User: How does a nanobody grip a site where a few nonpolar side chains lie among charged groups and polar loops? The target is bacterial large ribosomal subunit protein uL24.

Target sequence: MKVKKGDLVKVIAGKDKGKEGKVLRVIPKENKVIVENVRIVKRHQRPTQRLREGGIIEREAPIDASNVMVICPSCNKPTRIGYRFMEEKKVRFCKKCGEIVDKV

Starting nanobody: QVQLQESGGGLVQPGGSLRLSCAASGSLSSFNIMGWYRQVPGKERELVATISRRGVTNFADSARGRFTISRGNAKNTVYLQMNNLKPEDTAVYYCWSRDFGYSAYQTWGQGTQVTVSS

In silico complex, binder last:
């Protein structure tokens, strides 16, 4: 996937459009990402015989990776990602400013 | 946590120059951007210039060619050199930073007034 854990991304589609957040996890098999403070869902834990008190749990739900763009750490703009090789390592680069976006 | 302190604002005649400074205290990762935004009362803050820790700059069209931005040797201080100032440059100038390392959140300074008037 072009998006990696730890990237800052901007949501470009859907009800969270315009929000920015850090990628907490990627789910490559589904082409999905979990983004900090994006798509917060509440889950009620219903009372049961063993658990007499329910609760509310909030967490980020996965979103389609096509709905986000990486924010370049050099130019601070949402950008498409390209690939190039440097010393036989494949690295990501920002298509807007040309700088490498991977942490070294 | 990082804190930003601006200095260097003031009153200047059209065509004049000012140099703004911003010092960051606290921790910045090696993966950050610093820069300047400005705000005229009643309007939204607008970008002026940014500079990455590696020296990559970005300028708003209104600043391109007239302003330069640099970082000090320790990378915790950023400078905005403003030349050929116009009355339209009158605003409160805010130092700004974004850390792409640990938290990725933005930090703002308190602002310094720049007034360009005869």
């Amino acid at each position: 996937m072009k998006v990696k854990k730890g990237d800052l991304v901007k949501v470009i589609a859907g009800k969270d459009k315009g929000k920015e957040g850090k990628v907490l996890r990627v789910i490559p098999k589904e082409n999905k990402v979990i983004v900090e403070n994006v798509r917060i869902v509440k889950r009620h834990q219903r009372p049961t015989q063993r658990l007499r008190e329910g609760g509310i749990i909030e967490r980020e739900a996965p979103i389609d990776a096509s709905n986000v763009m990486v924010i370049c750490p050099s130019c601070n703009k949402p950008t498409r990602i390209g690939y190039r090789f440097m010393e036989e390592k494949k690295v990501r680069f920002c298509k807007k400013c040309g700088e490498i976006v991977d942490k070294v | 946590q990082v804190q930003l302190q601006e200095s260097g604002g003031g009153l200047v005649q059209p065509g004049g120059s000012l140099r703004l400074s911003c010092a960051a205290s606290g921790s910045l990762s090696s993966f950050n951007i610093m820069g300047w935004y400005r705000q005229v009362p009643g309007k939204e803050r607008e970008l002026v210039a940014t500079i990455s820790r590696r020296g990559v700059t970005n300028f708003a069209d209104s600043a391109r060619g007239r302003f330069t931005i640099s970082r000090g040797n320790a990378k915790n201080t950023v400078y905005l050199q403003m030349n050929n100032l116009k009355p339209e440059d009158t605003a409160v100038y805010y130092c700004w930073s974004r850390d792409f390392g640990y938290s990725a959140y933005q930090t703002w300074g308190q602002g310094t007034q720049v007034t360009v008037s005869s």

Advisor: It has to cover the nonpolar surface while giving nearby polar groups partners or access to water. Here the target offers L8, I71 and P73 alongside polar S74 and N76, acidic E20 and E99, and basic K22 and K103. Numbering runs sequentially along each chain, without an antibody scheme. Every structure, and every gain, loss or lack of change, is a computational estimate rather than a measurement. Each candidate is built on and compared with the template, the best design so far.

User: What does N58K/Y102F/S103R/Q106E do to the starting nanobody?

Advisor: Binder Y102 has a backbone hydrogen bond to target K22, while N58 grazes target C75 and K77, S103 grazes E36, and Q106 grazes E20. The modelled interaction gets much weaker, and no reliable pose emerges. A lysine near target K77 may be repelled, but no swap is isolated.

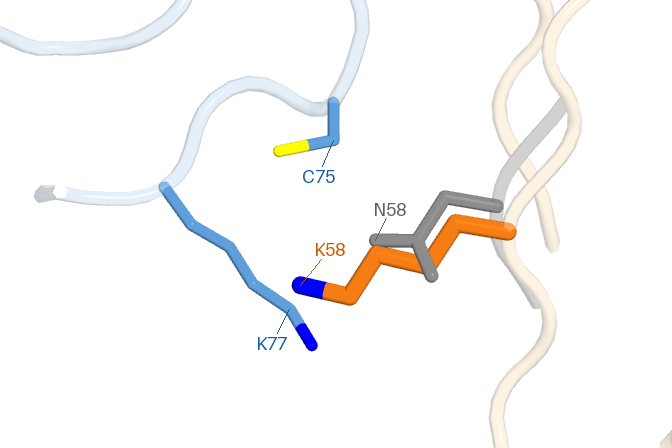
N58K near target C75 and K77, with the old side chain gray, the new one orange and target residues blue. Dashes in these pictures mark polar contacts in a single prediction; only those that persist from model to model count as bonds in the text.

User: And F31Y, in CDR1?

Advisor: Binder F31 rests against target P73 and K103. The swap is predicted to improve binding and enters the template. Tyrosine keeps the K103 contact, loses P73 and hydrogen bonds to the target's V104 backbone. The gain plausibly comes from adding a polar tip while keeping an aromatic ring.

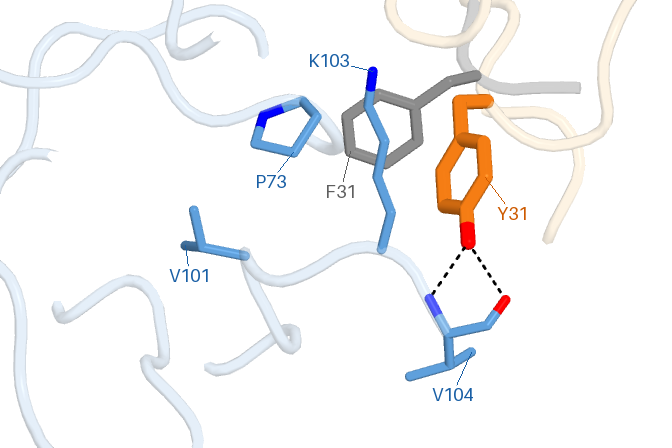
F31Y beside target P73, V101, K103 and V104.

User: How about V56K, in CDR2?

Advisor: Binder V56 touches target S74, C97 and E99. The modelled interaction gets weaker, so the template keeps valine. Lysine retains only E99, with no salt bridge despite the opposite charges. Binder I33 gains target C75, but that apparently fails to repay the loss of valine's compact fit.

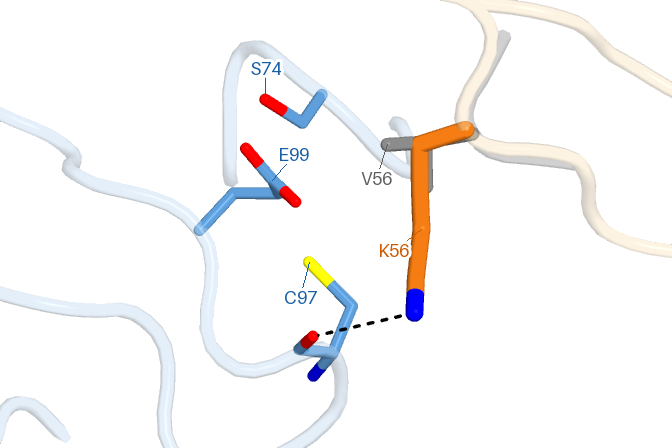
V56K among target S74, C97 and E99.

User: What if it comes as part of I33L/R53H/V56K/Y105T?

Advisor: Besides those valine contacts, binder I33 lies against target P73, S74 and N76, Y105 brushes target E36, and R53 has no steady partner. This combination is predicted to improve binding and becomes the template. L33 keeps target S74 and N76, K56 touches E99, and H53 and T105 hold nothing steadily. Binder Y31 regains target P73 and moves its hydrogen bond to the V101 backbone, and binder A104 meets K22, while hydrogen bonds to target K77 and K103 disappear. Since V56K alone is unfavorable, the other swaps presumably offset it or alter its setting.

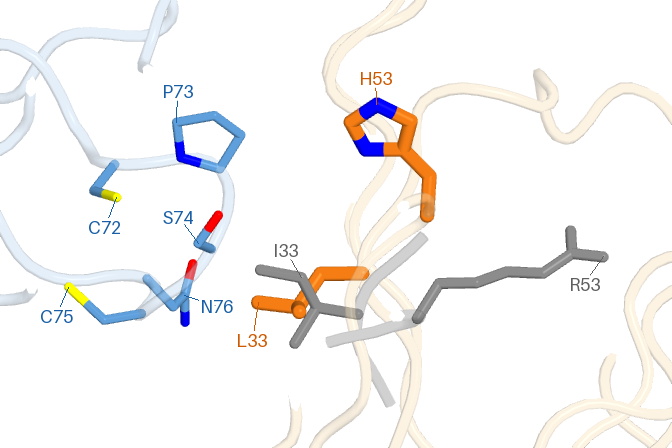
I33L and R53H with the target loop from C72 to N76.

User: What happens with L33G/R98I/S103L?

Advisor: Binder L33 contacts target S74 and N76, and S103 skims K22. Binder R98, in CDR3, leans on target L8, forms a salt bridge with E20 and hydrogen bonds to N76. Predicted binding is severely impaired, with no dependable placement. Isoleucine cannot supply arginine's polar bonds and glycine has no side chain to fill the space, so either could contribute.

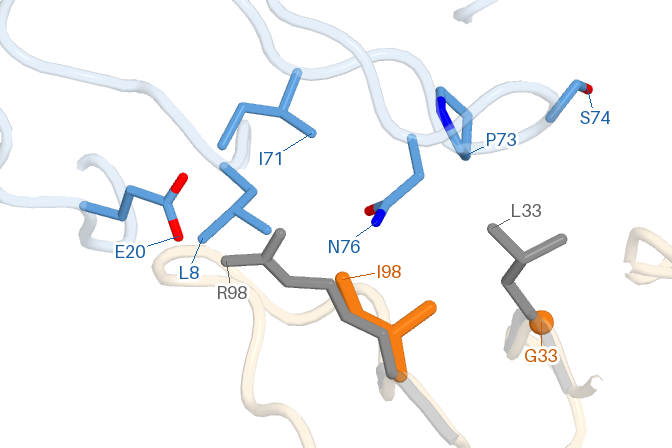
R98I and L33G laid onto the template's pose, near target L8, E20, S74 and N76.

User: And R54W/K56P/R98A/F100W?

Advisor: Binder R54 hydrogen bonds to the target's V104 backbone, K56 touches target E99, and R98 links L8, E20 and N76. Binder F100 covers target L8, I71, C72 and P73. The modelled interaction gets far weaker, and the pose is uncertain. Losing the R98 network is a plausible cause, though two bulky tryptophans and a proline confound it.

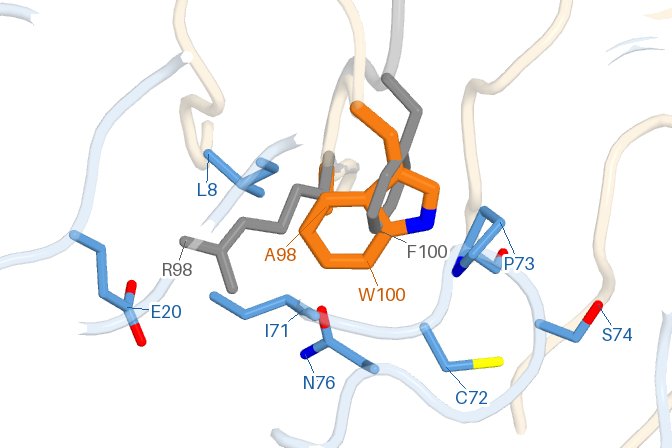
F100W and R98A overlaid on the template's pose, with target L8, E20, I71, P73 and N76.

User: What about L33E alone?

Advisor: Binder L33 sits against target S74 and N76. Glutamate is predicted to impair binding greatly, leaving no trustworthy pose. Pressing a carboxylate against this loop probably strips away its water without supplying a countercharge.

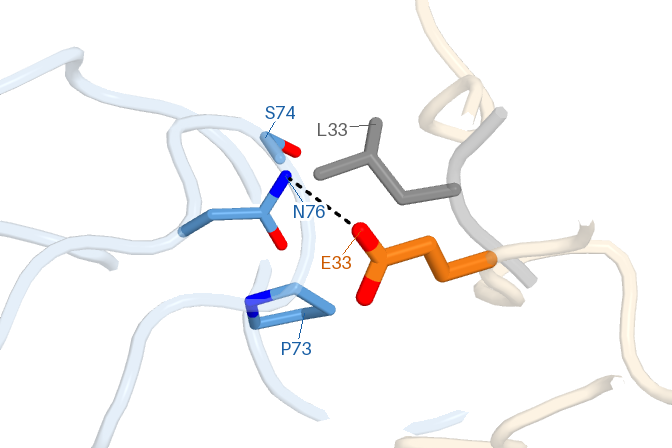
L33E facing target P73, S74 and N76.

User: How does S52M/W96S/S103W fare?

Advisor: Binder S52 meets target S74, W96 supports target N76, and S103 only just reaches K22. The modelled interaction becomes much weaker, without a settled arrangement. Methionine may crowd the loop while serine removes the broad surface that W96 gives it, and the new tryptophan's role is unclear.

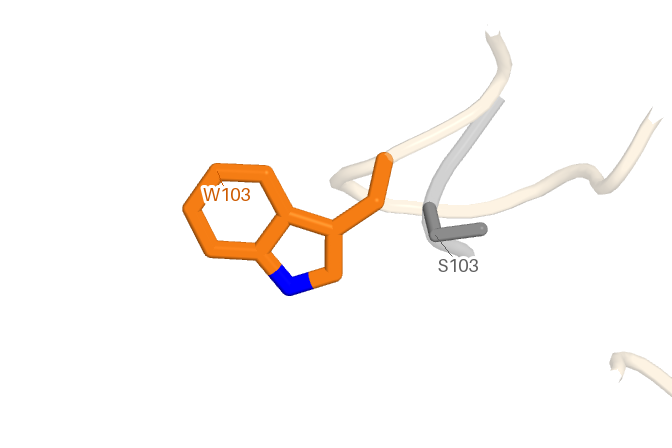
S103W laid onto the template's pose, with no target residue close enough to draw.

User: What follows from F100L/G101E/A104Q, all in CDR3?

Advisor: Binder F100 spans target L8, I71, C72 and P73, while the G101 backbone bonds to target K22 and A104 touches it. These swaps are predicted to impair binding sharply. L100 reaches only P73, E101 forms a salt bridge with target K103, and Q104 meets L8. Binder Y37, T50 and N58 gain contacts, but Y31 loses target P73 and V101. The new salt bridge seems a poor exchange for the lost packing.

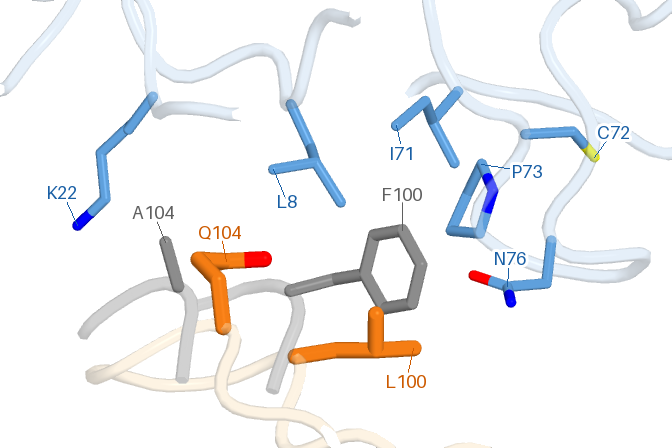
F100L and A104Q with target L8, K22, I71, C72 and P73.

User: And F100L by itself?

Advisor: The binder's ring starts on that same patch of target L8, I71, C72 and P73. With leucine, the modelled interaction gets far weaker. The pose shifts, and L100 makes only a backbone hydrogen bond to target K22. New hydrogen bonds reach target S74 and N76, but binder Y31 and A104 lose contacts. Being hydrophobic is apparently insufficient here, and the ring's size and flatness probably matter.

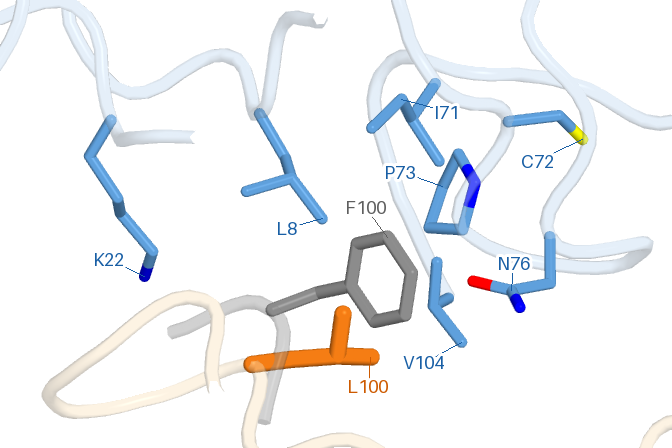
F100L near target L8, K22, I71, C72 and P73.

User: What does S52T/R98S/F100E/Y102F do?

Advisor: Binder S52 touches target S74, R98 engages L8, E20 and N76, F100 covers the nonpolar patch, and the Y102 backbone bonds to K22. Predicted binding is heavily impaired, and no credible pose remains. A likely reason is that the candidate removes the partner of target E20 while putting a charge on nonpolar surface.

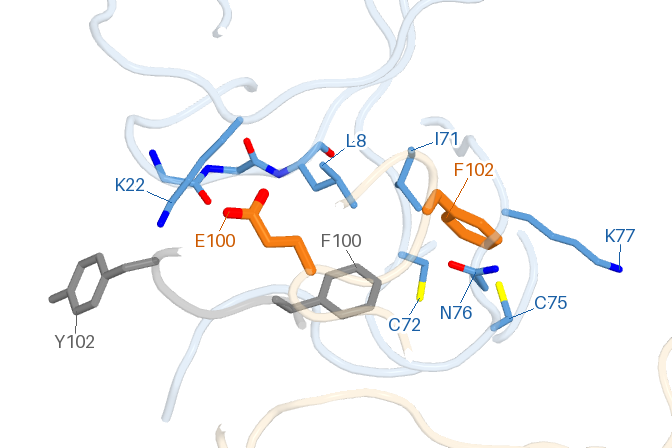
F100E and Y102F superposed on the template's pose, near target L8, K22, I71 and N76.

User: How about Y31F/Y102G/A104P?

Advisor: Binder Y31 touches target P73 and K103 and bonds to the V101 backbone. Binder A104 and the Y102 backbone both engage target K22. The modelled interaction gets stronger, making this the template. F31 keeps P73 and K103, G102 keeps the backbone bond, P104 has no steady contact, and binder R54 settles against target V104. That bond to K22 needs no side chain, and glycine and proline may favor a useful CDR3 shape, though no swap can be credited separately.

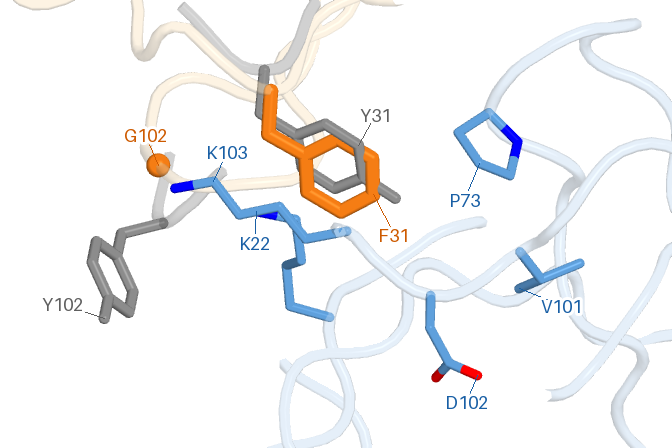
Y31F and Y102G with target K22, P73, V101 and K103.

User: What comes of S52G/N58S/F100Y/T105I?

Advisor: In this template, binder S52 touches target S74, N58 bonds to the S74 backbone, F100 covers its patch, and T105 meets target K22. The candidate is predicted to impair binding greatly. Y100 adds hydrogen bonds to target K22, C72 and N76 but loses I71, and I105 adds L8. Binder G52 and S58 disengage, and R54 stops resting on target V104. The added bonds apparently cannot replace the lost fit.

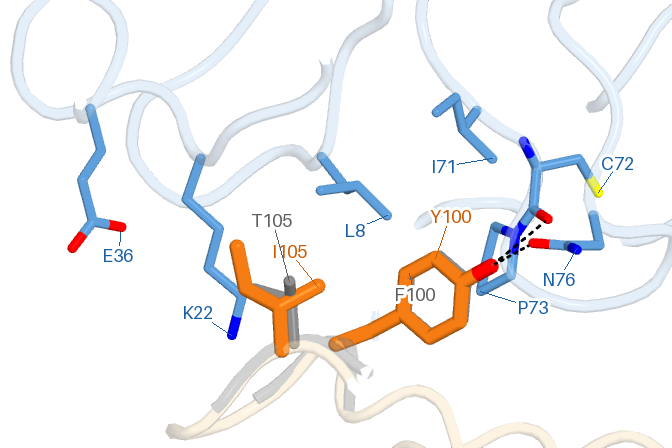
F100Y and T105I beside target L8, K22, I71, C72 and N76.

User: And L33F/S52L/G101S/T105G?

Advisor: Binder L33 and S52 both meet target S74, with L33 also on N76. Binder T105 rests on target K22, which G101 grazes. A much weaker modelled interaction results, with no reliable placement. Enlarging two side chains beside S74 may overcrowd it, although the CDR3 swaps could also matter.

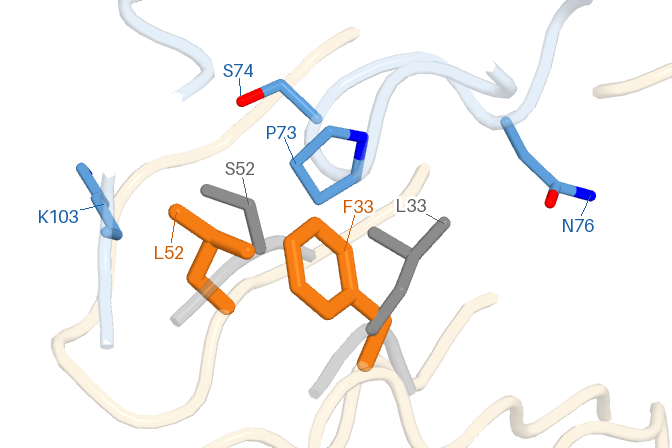
L33F and S52L around target P73, S74, N76 and K103.

User: What about F31R/K56I/G102Y/T105Y?

Advisor: Binder F31 touches target P73 and K103, K56 touches E99, and both T105 and the G102 backbone engage K22. The modelled interaction gets far weaker. R31 and I56 keep those partners, R31 bonds to the target's V101 backbone, and Y105 reaches target L8, K22 and E36. The backbone bond to K22 passes to binder G101, L33 gains target P73, and S52 loses S74. These contacts do not readily explain so large a drop.

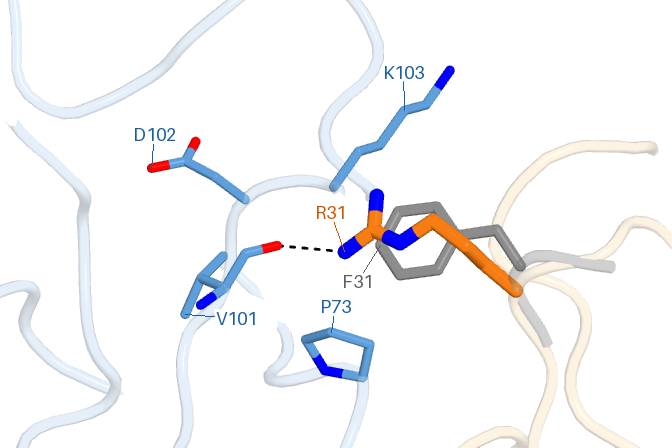
F31R near target P73, V101, D102 and K103.

User: How does F31R/L33I/K56I/T105Y compare with the template?

Advisor: The old binder residues touch, in order, target P73 and K103, S74 and N76, E99, and K22. Binding is predicted to be strongly impaired. Yet all those contacts persist, and binder R54 trades its packing against target V104 for a salt bridge with E99. Again the contacts give no clear answer. Arginine beside target K103 may be unfavorable, but both F31R candidates also carry K56I and T105Y.

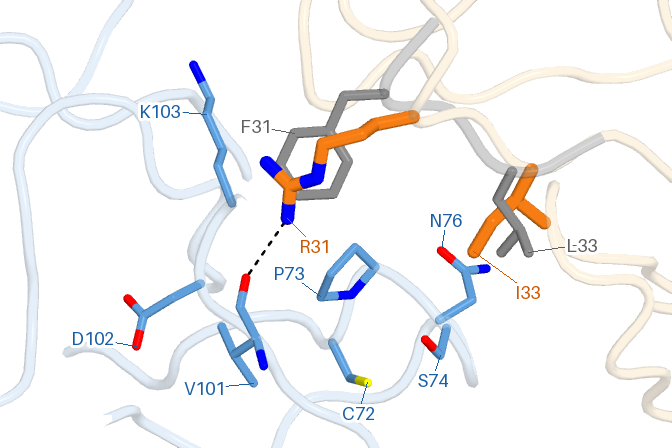
F31R and L33I with target P73, S74, N76, V101 and K103.

User: What does L33P do?

Advisor: Binder L33 lies against target S74 and N76. Proline makes the modelled interaction much weaker. It touches only target P73, and binder N58 loses its bond to S74, although Y37, T50 and S52 gain contacts. Proline probably lacks leucine's reach and may distort the binder's backbone.

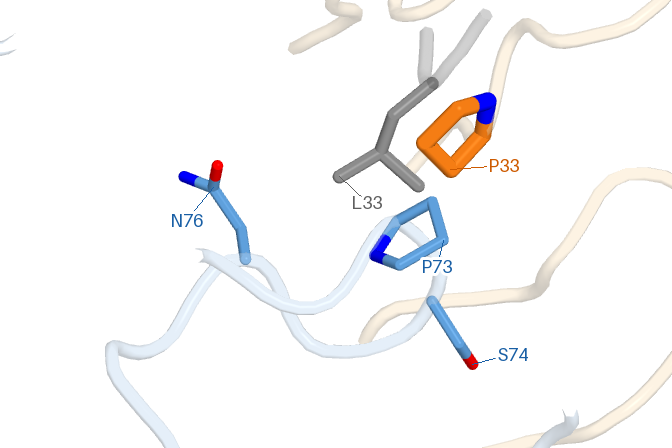
L33P beside target P73, S74 and N76.

User: And L33R?

Advisor: This replaces the same leucine on target S74 and N76. It is predicted to impair binding severely, with no convincing pose. Together with glutamate and proline, it suggests a snug space suited to an uncharged side chain of about leucine's size.

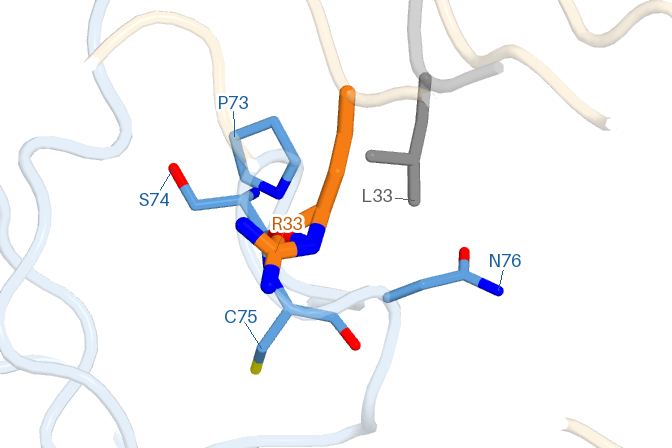
L33R facing target P73, S74 and N76.

User: What happens with F31T?

Advisor: Binder F31 spans target P73 and K103. The modelled interaction gets far weaker. Threonine keeps only P73, while binder R54 loses its packing against target V104 and N58 its bond to S74. A short side chain probably cannot bridge these two stretches of the target as phenylalanine or tyrosine can.

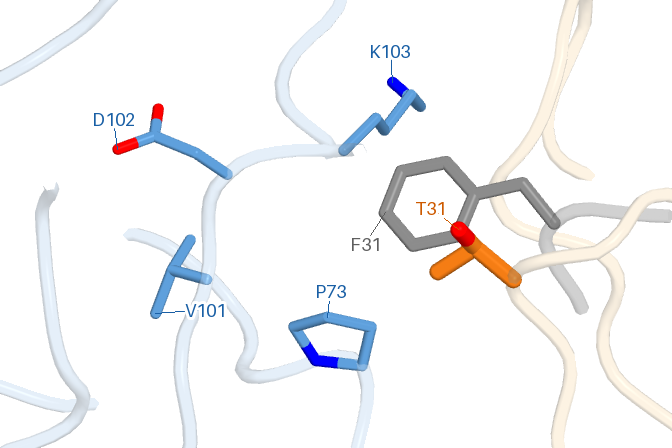
F31T with target P73, V101, D102 and K103.

User: Which design is best overall?

Advisor: It is the template produced by Y31F/Y102G/A104P: QVQLQESGGGLVQPGGSLRLSCAASGSLSSFNLMGWYRQVPGKERELVATISHRGKTNFADSARGRFTISRGNAKNTVYLQMNNLKPEDTAVYYCWSRDFGGSPTQTWGQGTQVTVSS

It differs from the start by I33L/R53H/V56K/Y102G/A104P/Y105T, with position 31 back at phenylalanine. Its modelled interaction is much stronger than the starting nanobody's, and the interface is confidently predicted.

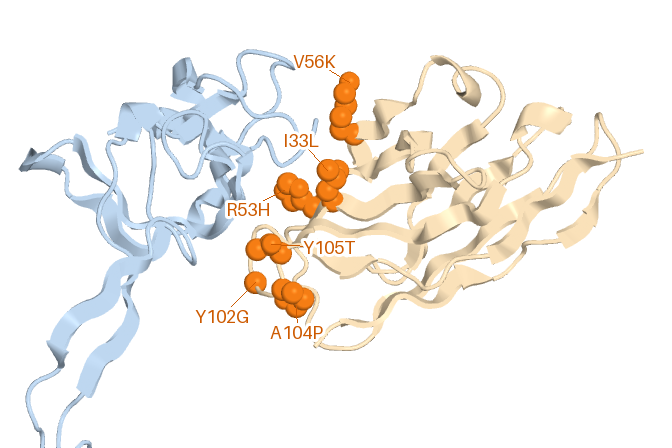
The whole final complex, with the target pale blue, the binder pale orange and side chains that differ from the start as orange spheres.

User: So what does this target want from a binder?

Advisor: The predictions favor phenylalanine at binder position 100 over target L8, I71, C72 and P73, an aromatic ring at 31 against target P73 and K103, and a medium aliphatic side chain at 33 against target S74 and N76. Single swaps support each of these.

They also favor keeping binder R98 for target L8, E20 and N76, W96 for N76, and small S52 and polar N58 for S74, though that evidence comes from combined swaps. Around this core, binder H53 and R54 hydrogen bond to the backbone at the target's C-terminus, and the CDR3 backbone holds target K22, with glycine sufficient at 102.

The predictions disfavor charge or proline at 33, threonine at 31 and leucine at 100, as well as extra polar bonds gained at the expense of close packing.